User: How does a nanobody hold on to a helical surface where arginines and glutamates lie right beside nonpolar side chains? The target is a plasmid stabilization system protein from Alphaproteobacteria.

Target: MPKPWRLTRQAERSLVEIARWTLETFGPRQAEAYEADLIARCAAIAAGEAPSQDCRRLIDPDLPEDLRFTRAGQHFIVFVEMPDQVVVVDVLHSRSDLPRRLASLGPRKDPEQH

Starting nanobody: QLQLVETGGGLVKPGGSLRLSCVVSGFTVSGYSMAWVRQAPGKELEWVSDIDAEIDDIYYADSVKGRFTISTDNAKNTLYLQMSSLKPEDTAVYYCARVDYDGYGGKIYWGQGTQVTVSS

Predicted complex (target, then binder):
Amino acid sequence: MPKPWRLTRQAERSLVEIARWTLETFGPRQAEAYEADLIARCAAIAAGEAPSQDCRRLIDPDLPEDLRFTRAGQHFIVFVEMPDQVVVVDVLHSRSDLPRRLASLGPRKDPEQH
Amino acid sequence: QLQLVETGGGLVKPGGSLRLSCVVSGFTVSGYSMAWVRQAPGKELEWVSDIDAEIDDIYYADSVKGRFTISTDNAKNTLYLQMSSLKPEDTAVYYCARVDYDGYGGKIYWGQGTQVTVSS
């Protein structure tokens, strides 16, 4: 049986943002198909059928050690694989500033001390 | 089983107001991201607004900010769009939508639409 998986609320909201963009750009049929492809990739991750890469090593060394990502179309699916489930924490455009977009998952750095 | 039924459209003069309603059945309105999407005659679909009522996260298109308000009423299982300061360019069919991300694929569930016409 594939490992169960779920979306965080942030990941769900990111998928809504993607649906908005794809619907306005390509129409409702393509929006539905693209969203279905993203969800199918999440299922593939949970089944151990998708290659993934380490966010700490490739994006930012301050990110959690267990944070991974996989490309799906024009987006990266960012997730944590736990022994009993996969949690998708965000879905981000592949051309976005990934260190900046993921900064809230690492230790907060404030350039001014208080 | 899933149903989204829009009501409240009609003819209104510029500057007027309307409230659209979307009564849903088969699911709880606050459990999902809900959206209003419109299509003006001869135009592509335009995403107007969406809401996740559980976390109070709301989006508005720039074309409607300050004039439209999205909300939900859990007791009536209803999504609303309060439209004010209506302009002729708001003329469109307005669709209620649910964006669903269950483990079998993402889906957008559409209502049948309600016509809004803003004309002198």
């Amino acid at each position: 049986m594939p490992k169960p998986w779920r979306l965080t609320r942030q990941a769900e909201r990111s998928l809504v943002e993607i649906a908005r963009w794809t619907l306005e750009t390509f129409g409702p049929r393509q929006a539905e198909a693209y969203e279905a492809d993203l969800i199918a990739r999440c299922a593939a991750i949970a089944a151990g059928e998708a290659p993934s890469q380490d966010c700490r090593r490739l994006i930012d060394p301050d990110l959690p050690e267990d944070l991974r990502f996989t490309r799906a179309g024009q987006h990266f699916i960012v997730f944590v694989e736990m022994p009993d489930q996969v949690v998708v924490v965000d879905v981000l455009h592949s051309r976005s500033d990934l260190p900046r977009r993921l900064a809230s998952l690492g230790p907060r750095k404030d350039p001014e001390q208080h | 089983q899933l149903q989204l039924v829009e009501t409240g459209g009609g003819l209104v003069k510029p500057g007027g107001s309307l409230r659209l309603s979307c009564v849903v059945s088969g699911f709880t309105v606050s459990g999902y991201s809900m959206a209003w999407v419109r299509q003006a005659p001869g135009k592509e679909l335009e995403w107007v607004s969406d809401i996740d009522a559980e976390i109070d996260d709301i989006y508005y298109a720039d074309s409607v900010k300050g004039r439209f308000t999205i909300s939900t009423d859990n007791a009536k299982n209803t999504l609303y769009l309060q439209m004010s300061s209506l302009k002729p360019e708001d003329t469109a069919v307005y669709y209620c939508a649910r964006v669903d991300y269950d483990g079998y694929g993402g889906k957008i569930y559409w209502g049948q639409g309600t016509q809004v016409t803003v004309s002198s």

Reply: It has to cover nonpolar surface without burying charges that lack a partner. Every structure and outcome here is predicted, and none comes from measurement. Residues are numbered sequentially along each chain, not by an antibody scheme.

User: What does p.Ala53Ser + p.Ile108Phe do to the binder?

Reply: Neither Ala53 in the CDR2 loop nor Ile108 in CDR3 has a steady target contact. The design ranks better and becomes the working design. Phe108 lies against target Ala19, Leu23, Ala31 and Glu32, with a backbone hydrogen bond to Glu32. Binder Tyr101 gains target Glu12, while binder Val99 loses target Val16. Ser53 finds no lasting partner, so the ring covering nonpolar surface is the likelier cause, though the mutations are not tested separately.

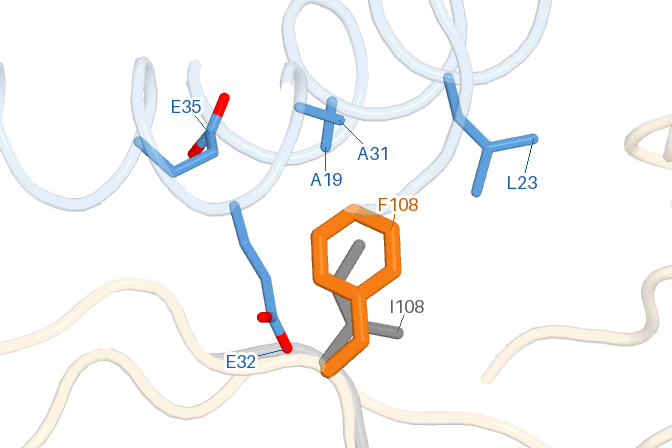
The p.Ile108Phe site, with the old side chain gray, the new one orange, and target Ala19, Leu23, Ala31, Glu32 and Glu35 blue. Only one of the repeated predictions is pictured each time, with dashes for its possible hydrogen bonds; the text goes by what most predictions agree on, which may be fewer bonds.

User: And p.Ile58Trp + p.Phe108Val?

Reply: Ile58 in CDR2 grazes target Arg13, and Phe108 covers the patch just described. This design ranks far lower, with no reliable binding geometry. Valine may be too short to replace the ring, but the bulky tryptophan could also be responsible.

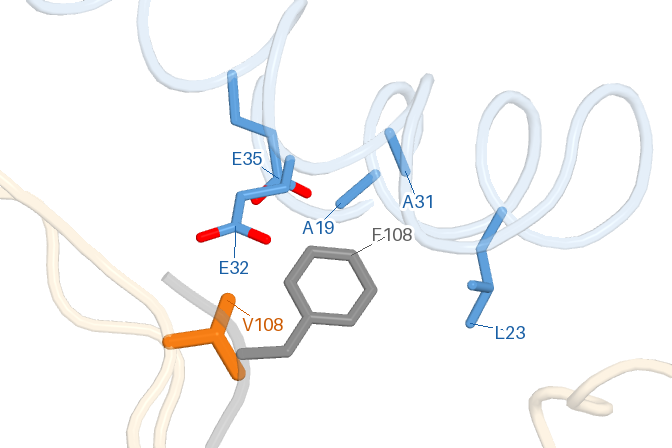
The p.Phe108Val site beside target Ala19, Leu23, Ala31 and Glu32.

User: What about p.Tyr101His + p.Lys107Leu, both in CDR3?

Reply: Tyr101 contacts target Leu7, Glu12, Leu15 and Ile39, and hydrogen-bonds to Glu35 and the Leu15 backbone. Binder Lys107 brushes target Glu32. Predicted binding is much weaker, and the binder's placement is uncertain. The smaller histidine may fail to span tyrosine's partners, while leucine removes a positive charge near a glutamate.

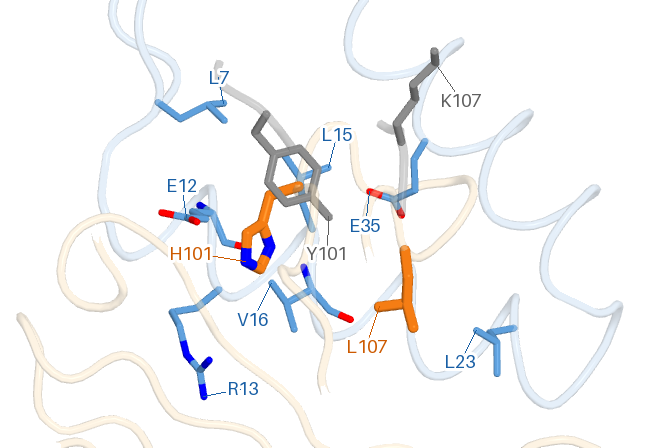
The p.Tyr101His + p.Lys107Leu variant laid onto the earlier pose, with target Leu7, Glu12, Leu15 and Glu35.

User: How does p.Asp52Tyr + p.Asp57Ser fare?

Reply: These CDR2 aspartates form salt bridges, Asp52 with target Arg9 and Asp57 with target Arg13, and both rest against Arg13. The design ranks far worse and yields no trustworthy complex. Losing two acids beside these arginines may be too costly, or tyrosine may not fit.

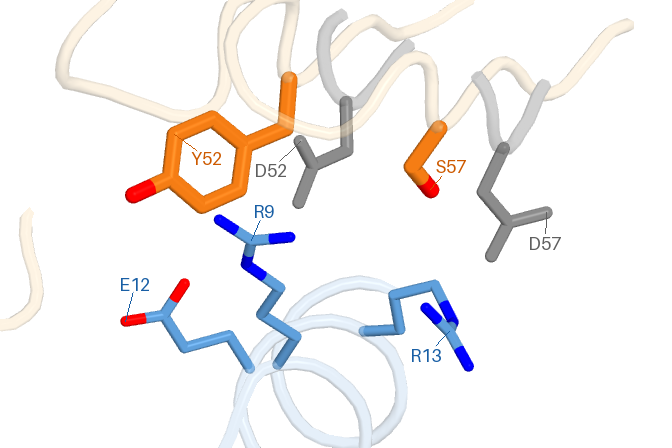
The p.Asp52Tyr + p.Asp57Ser sites with target Arg9, Glu12 and Arg13.

User: And p.Asp52Asn + p.Glu54Tyr?

Reply: Glu54, also in CDR2, shares target Arg9 with binder Asp52. The modelled interaction gets much weaker, leaving no dependable contacts to inspect. Both salt-bridge partners of that arginine are neutralized at once, which may explain it.

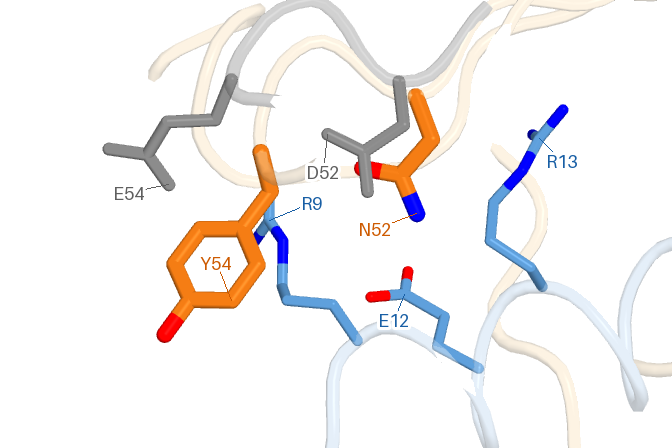
The p.Asp52Asn + p.Glu54Tyr variant overlaid on the earlier pose, near target Arg9, Glu12 and Arg13.

User: What happens with p.Glu54Thr + p.Ile58Asn?

Reply: Glu54 pairs with target Arg9, whereas binder Ile58 hardly reaches target Arg13. The design ranks far lower, without a settled orientation. Threonine is short and cannot form the salt bridge, though a polar residue at 58 might also disturb the loop.

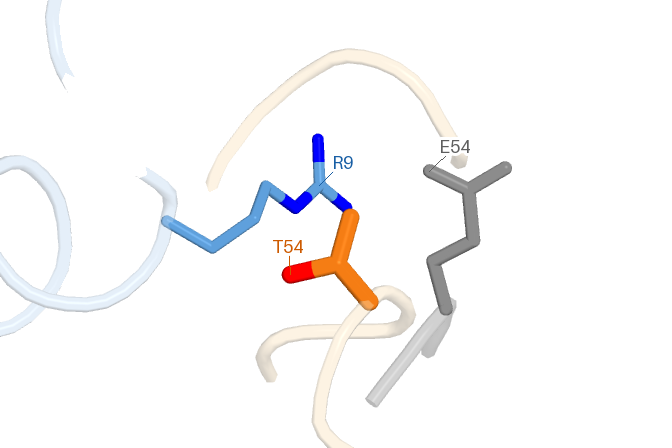
The p.Glu54Thr site placed on the earlier pose, with target Arg9.

User: What about p.Gly31Ser + p.Tyr59Phe?

Reply: Gly31 in CDR1 skims target Arg9, and Tyr59 in CDR2 leans on target Arg20. The pair is predicted to weaken binding. Both new residues keep those contacts, but binder Tyr101 loses target Glu12. Tyrosine's hydroxyl may suit a neighboring arginine, although the contacts offer no clear explanation.

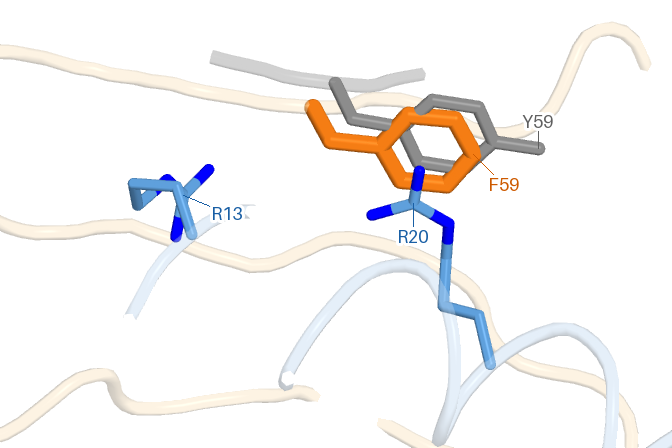
The p.Tyr59Phe site with target Arg13 and Arg20.

User: And p.Asp52Trp + p.Lys107Tyr?

Reply: Asp52 sits against target Arg9 and Arg13, while binder Lys107 just reaches target Glu32. Predicted binding is far weaker, and no convincing arrangement emerges. Tryptophan may be too large here, but its effect cannot be separated from the loss of lysine.

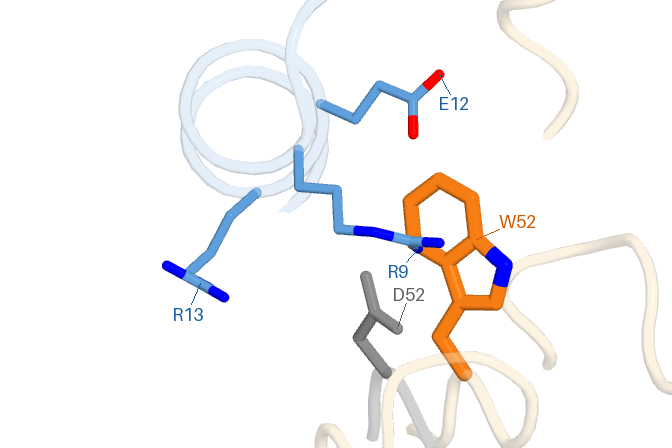
The p.Asp52Trp site among target Arg9, Glu12 and Arg13.

User: How about p.Gly31Ser + p.Phe108Ile?

Reply: Gly31 has only its glancing contact with target Arg9, and binder Phe108 covers the patch around target Ala19. The design ranks worse. Ser31 still skims the arginine and binder Val99 regains target Val16, but Ile108 holds no steady contact. This suggests that a branched aliphatic side chain reaches the patch less well than phenylalanine, though serine may contribute to the decline.

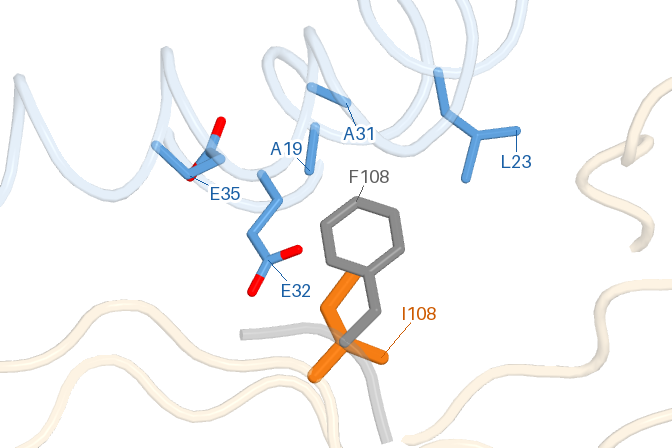
The p.Phe108Ile site facing target Ala19, Leu23, Ala31 and Glu32.

User: What does p.Ser33Ala + p.Asp50Gly do?

Reply: Both residues hold target Arg13, Ser33 in CDR1 by a hydrogen bond and Asp50 in CDR2 by a salt bridge. The modelled interaction gets far weaker, with no reliable placement. The arginine probably loses useful polar partners, and glycine may also loosen the binder's backbone.

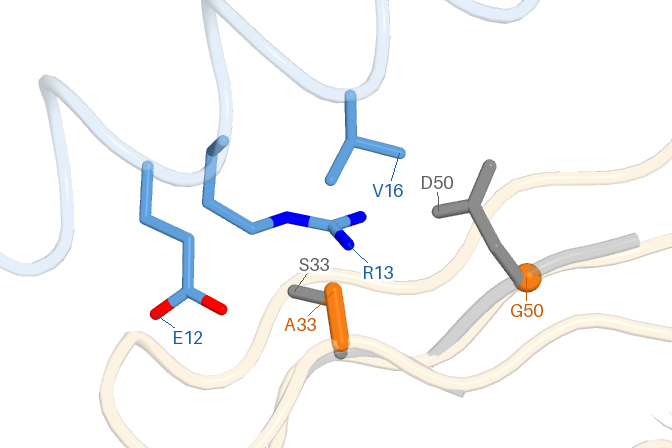
The p.Ser33Ala + p.Asp50Gly variant set onto the earlier pose, with target Glu12, Arg13 and Val16.

User: And p.Tyr101Arg + p.Gly103Ile?

Reply: Tyr101 lies among target Leu7, Leu15 and Ile39, while its CDR3 neighbor Gly103 has no steady partner. This design ranks far worse, and its geometry is uncertain. A charge may be unwelcome among those nonpolar residues, or the loop may need glycine's flexibility.

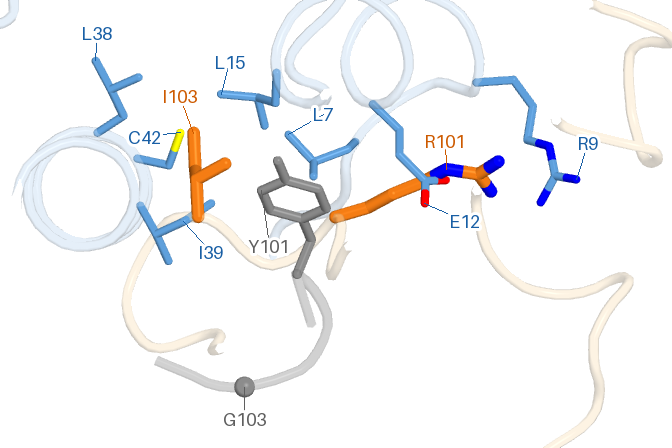
The p.Tyr101Arg + p.Gly103Ile variant superimposed on the earlier pose, with target Leu7, Leu15, Leu38 and Ile39.

User: What about p.Tyr59Asp + p.Phe108Leu?

Reply: The two rings rest on target Arg20 and the Ala19 patch, respectively. Replacing them is predicted to weaken binding greatly, and the complex is poorly defined. Aspartate could in principle pair with arginine, but that apparently does not make up for two lost aromatic surfaces.

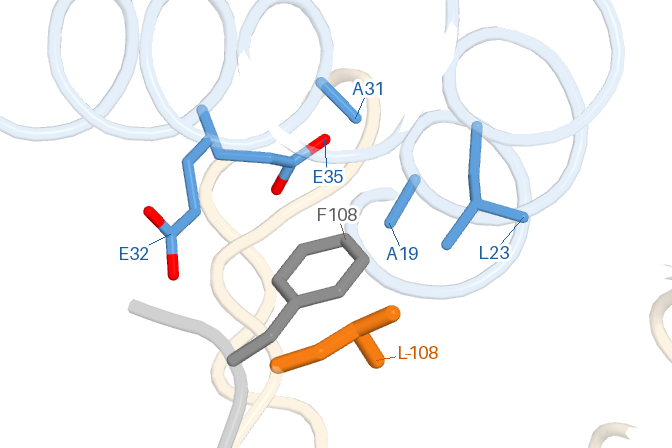
The p.Phe108Leu site laid onto the earlier pose, beside target Ala19, Leu23, Ala31 and Glu32.

User: How does p.Asp52Leu + p.Asp100Leu fare?

Reply: Asp52 bridges to target Arg9 and touches Arg13, while Asp100 in CDR3 has no steady contact. The design ranks higher, so both leucines join Ser53 and Phe108 in the working design. Leu52 nestles against target Glu12, Arg13 and Val16, and Leu100 against target Leu15 and Val16.

Their neighbors adjust. Binder Ser33 moves its hydrogen bond from target Arg13 to Glu12, binder Ser53 adds a backbone hydrogen bond to that glutamate, and binder Asp50 reaches target Val16. Packing is lost between binder Asp57 and target Arg13, and between binder Tyr101 and target Leu7. Covering nonpolar surface, with less negative charge near target Glu12, plausibly outweighs the lost salt bridge. Neither leucine can take the credit alone.

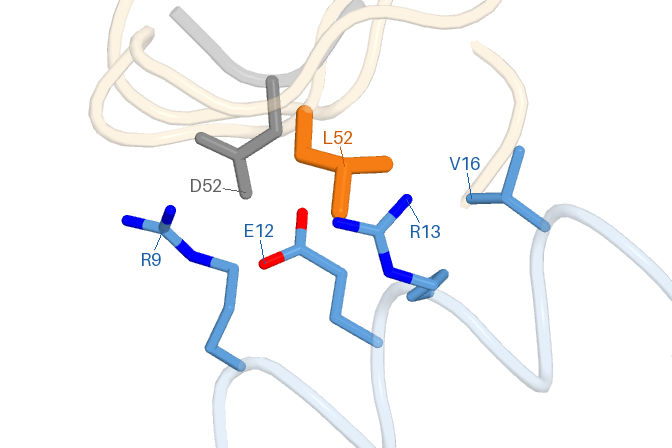
The p.Asp52Leu site with target Arg9, Glu12, Arg13 and Val16.

User: And p.Tyr59Asp + p.Phe108Trp?

Reply: Tyr59 lies on target Arg20, and binder Phe108 now meets target Ala19, Ala31, Glu32 and Glu35. The design ranks far lower and cannot be placed with confidence. Tryptophan may be oversized, but both designs containing Asp59 fare badly, so that mutation could be the main cause.

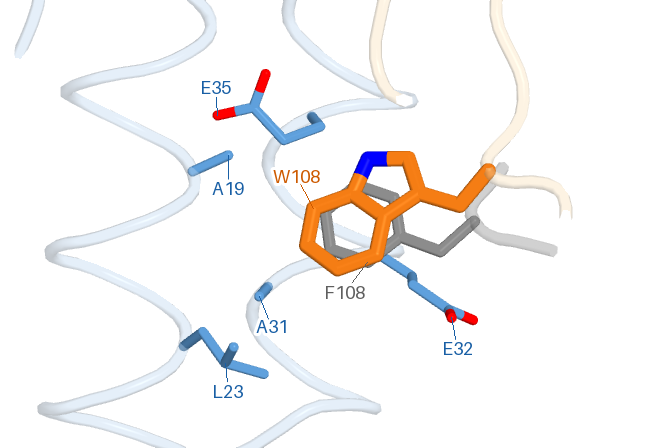
The p.Phe108Trp site near target Ala19, Ala31, Glu32 and Glu35.

User: What happens with p.Leu52Ala + p.Gly106Arg?

Reply: Leu52 contacts target Glu12, Arg13 and Val16. Gly106 in CDR3 passes lightly over target Glu32, Glu35, Ala36 and Ile39. Predicted binding is much weaker, with no dependable structure for the complex. Alanine probably gives up leucine's packing, and arginine may lack room despite the nearby acids.

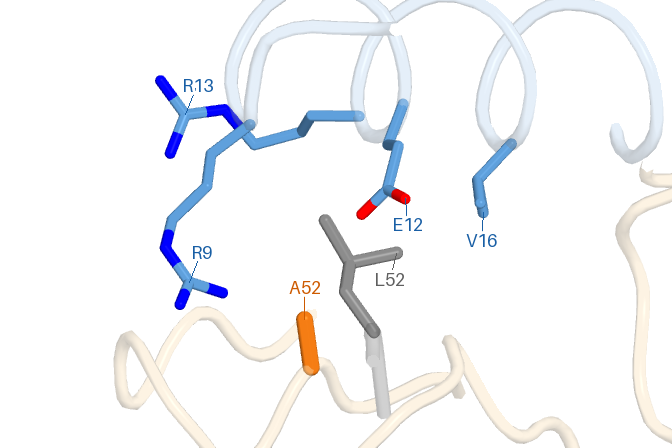
The p.Leu52Ala site beside target Arg9, Glu12, Arg13 and Val16.

User: What about p.Gly31Asp + p.Asp56Gly?

Reply: Gly31 now has no steady contact, and Asp56 in CDR2 only brushes target Arg9. The modelled interaction gets stronger, and the working design takes both mutations. Neither new residue holds the target steadily, so contacts do not explain the gain. Altered loop shape or charge distribution is a possibility.

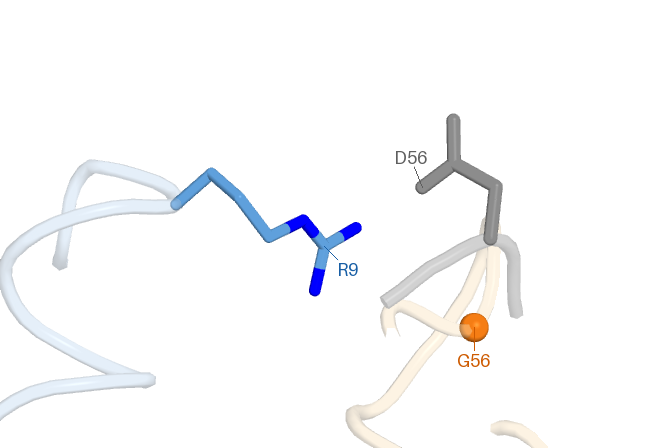
The p.Asp56Gly site with target Arg9.

User: And p.Asp57Gln + p.Val99Ile?

Reply: Asp57 has a salt bridge and a backbone hydrogen bond with target Arg13, while Val99 in CDR3 grazes target Val16. The design ranks lower and is not kept. Gln57 hydrogen-bonds to the arginine, Ile99 only skims target Val16 and Ala19, and binder Ile55 gains target Arg9. A neutral hydrogen bond seems a poor substitute for the charge pair, although isoleucine may share the blame.

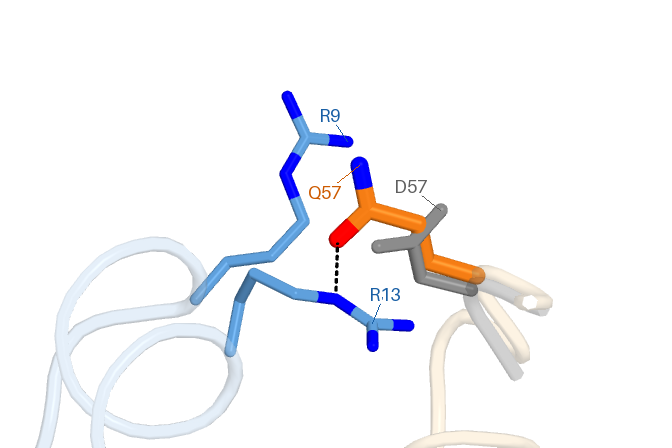
The p.Asp57Gln site with target Arg9 and Arg13.

User: Which design ranks highest overall?

Reply: The one carrying p.Gly31Asp + p.Asp52Leu + p.Ala53Ser + p.Asp56Gly + p.Asp100Leu + p.Ile108Phe. It ranks far better than the start, and its interface is confidently predicted.

Its sequence: QLQLVETGGGLVKPGGSLRLSCVVSGFTVSDYSMAWVRQAPGKELEWVSDILSEIGDIYYADSVKGRFTISTDNAKNTLYLQMSSLKPEDTAVYYCARVLYDGYGGKFYWGQGTQVTVSS

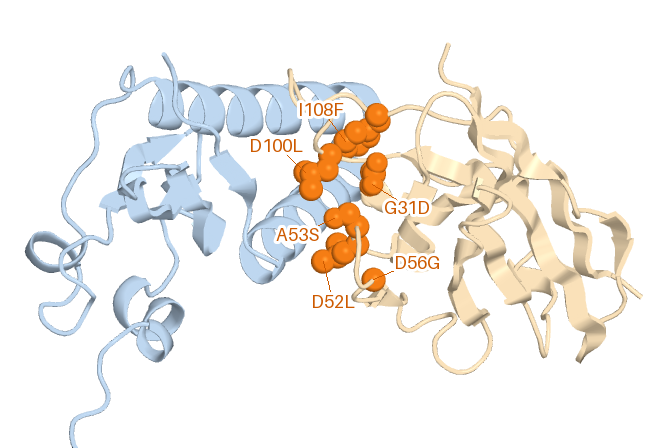
The whole final complex, with the target pale blue, the binder pale orange, and side chains that differ from the start as orange spheres.

User: So what does this target want from a binder?

Reply: The predictions favor a nonpolar center with well-placed polar partners around it. Binder leucines at 52 and 100 cover the area around target Val16, phenylalanine at 108 covers target Ala19 and Ala31, and tyrosine at 101 meets target Trp5 and Ile39. The binder's framework residues Leu45, Trp47 and Trp110, never varied here, gather around target Leu23.

Among polar contacts, the predictions favor binder aspartates at 50 and 57 for target Arg13, serines at 33 and 53 to hydrogen-bond with target Glu12, and tyrosine at 59 to lie against and hydrogen-bond with target Arg20.

They disfavor designs that remove the acids facing target Arg13, replace binder Glu54, Tyr59, Tyr101 or Phe108, put an aromatic ring, asparagine or alanine at 52, or add bulk at binder Gly103 or Gly106. Because the mutations come in pairs, each single-position preference remains an inference.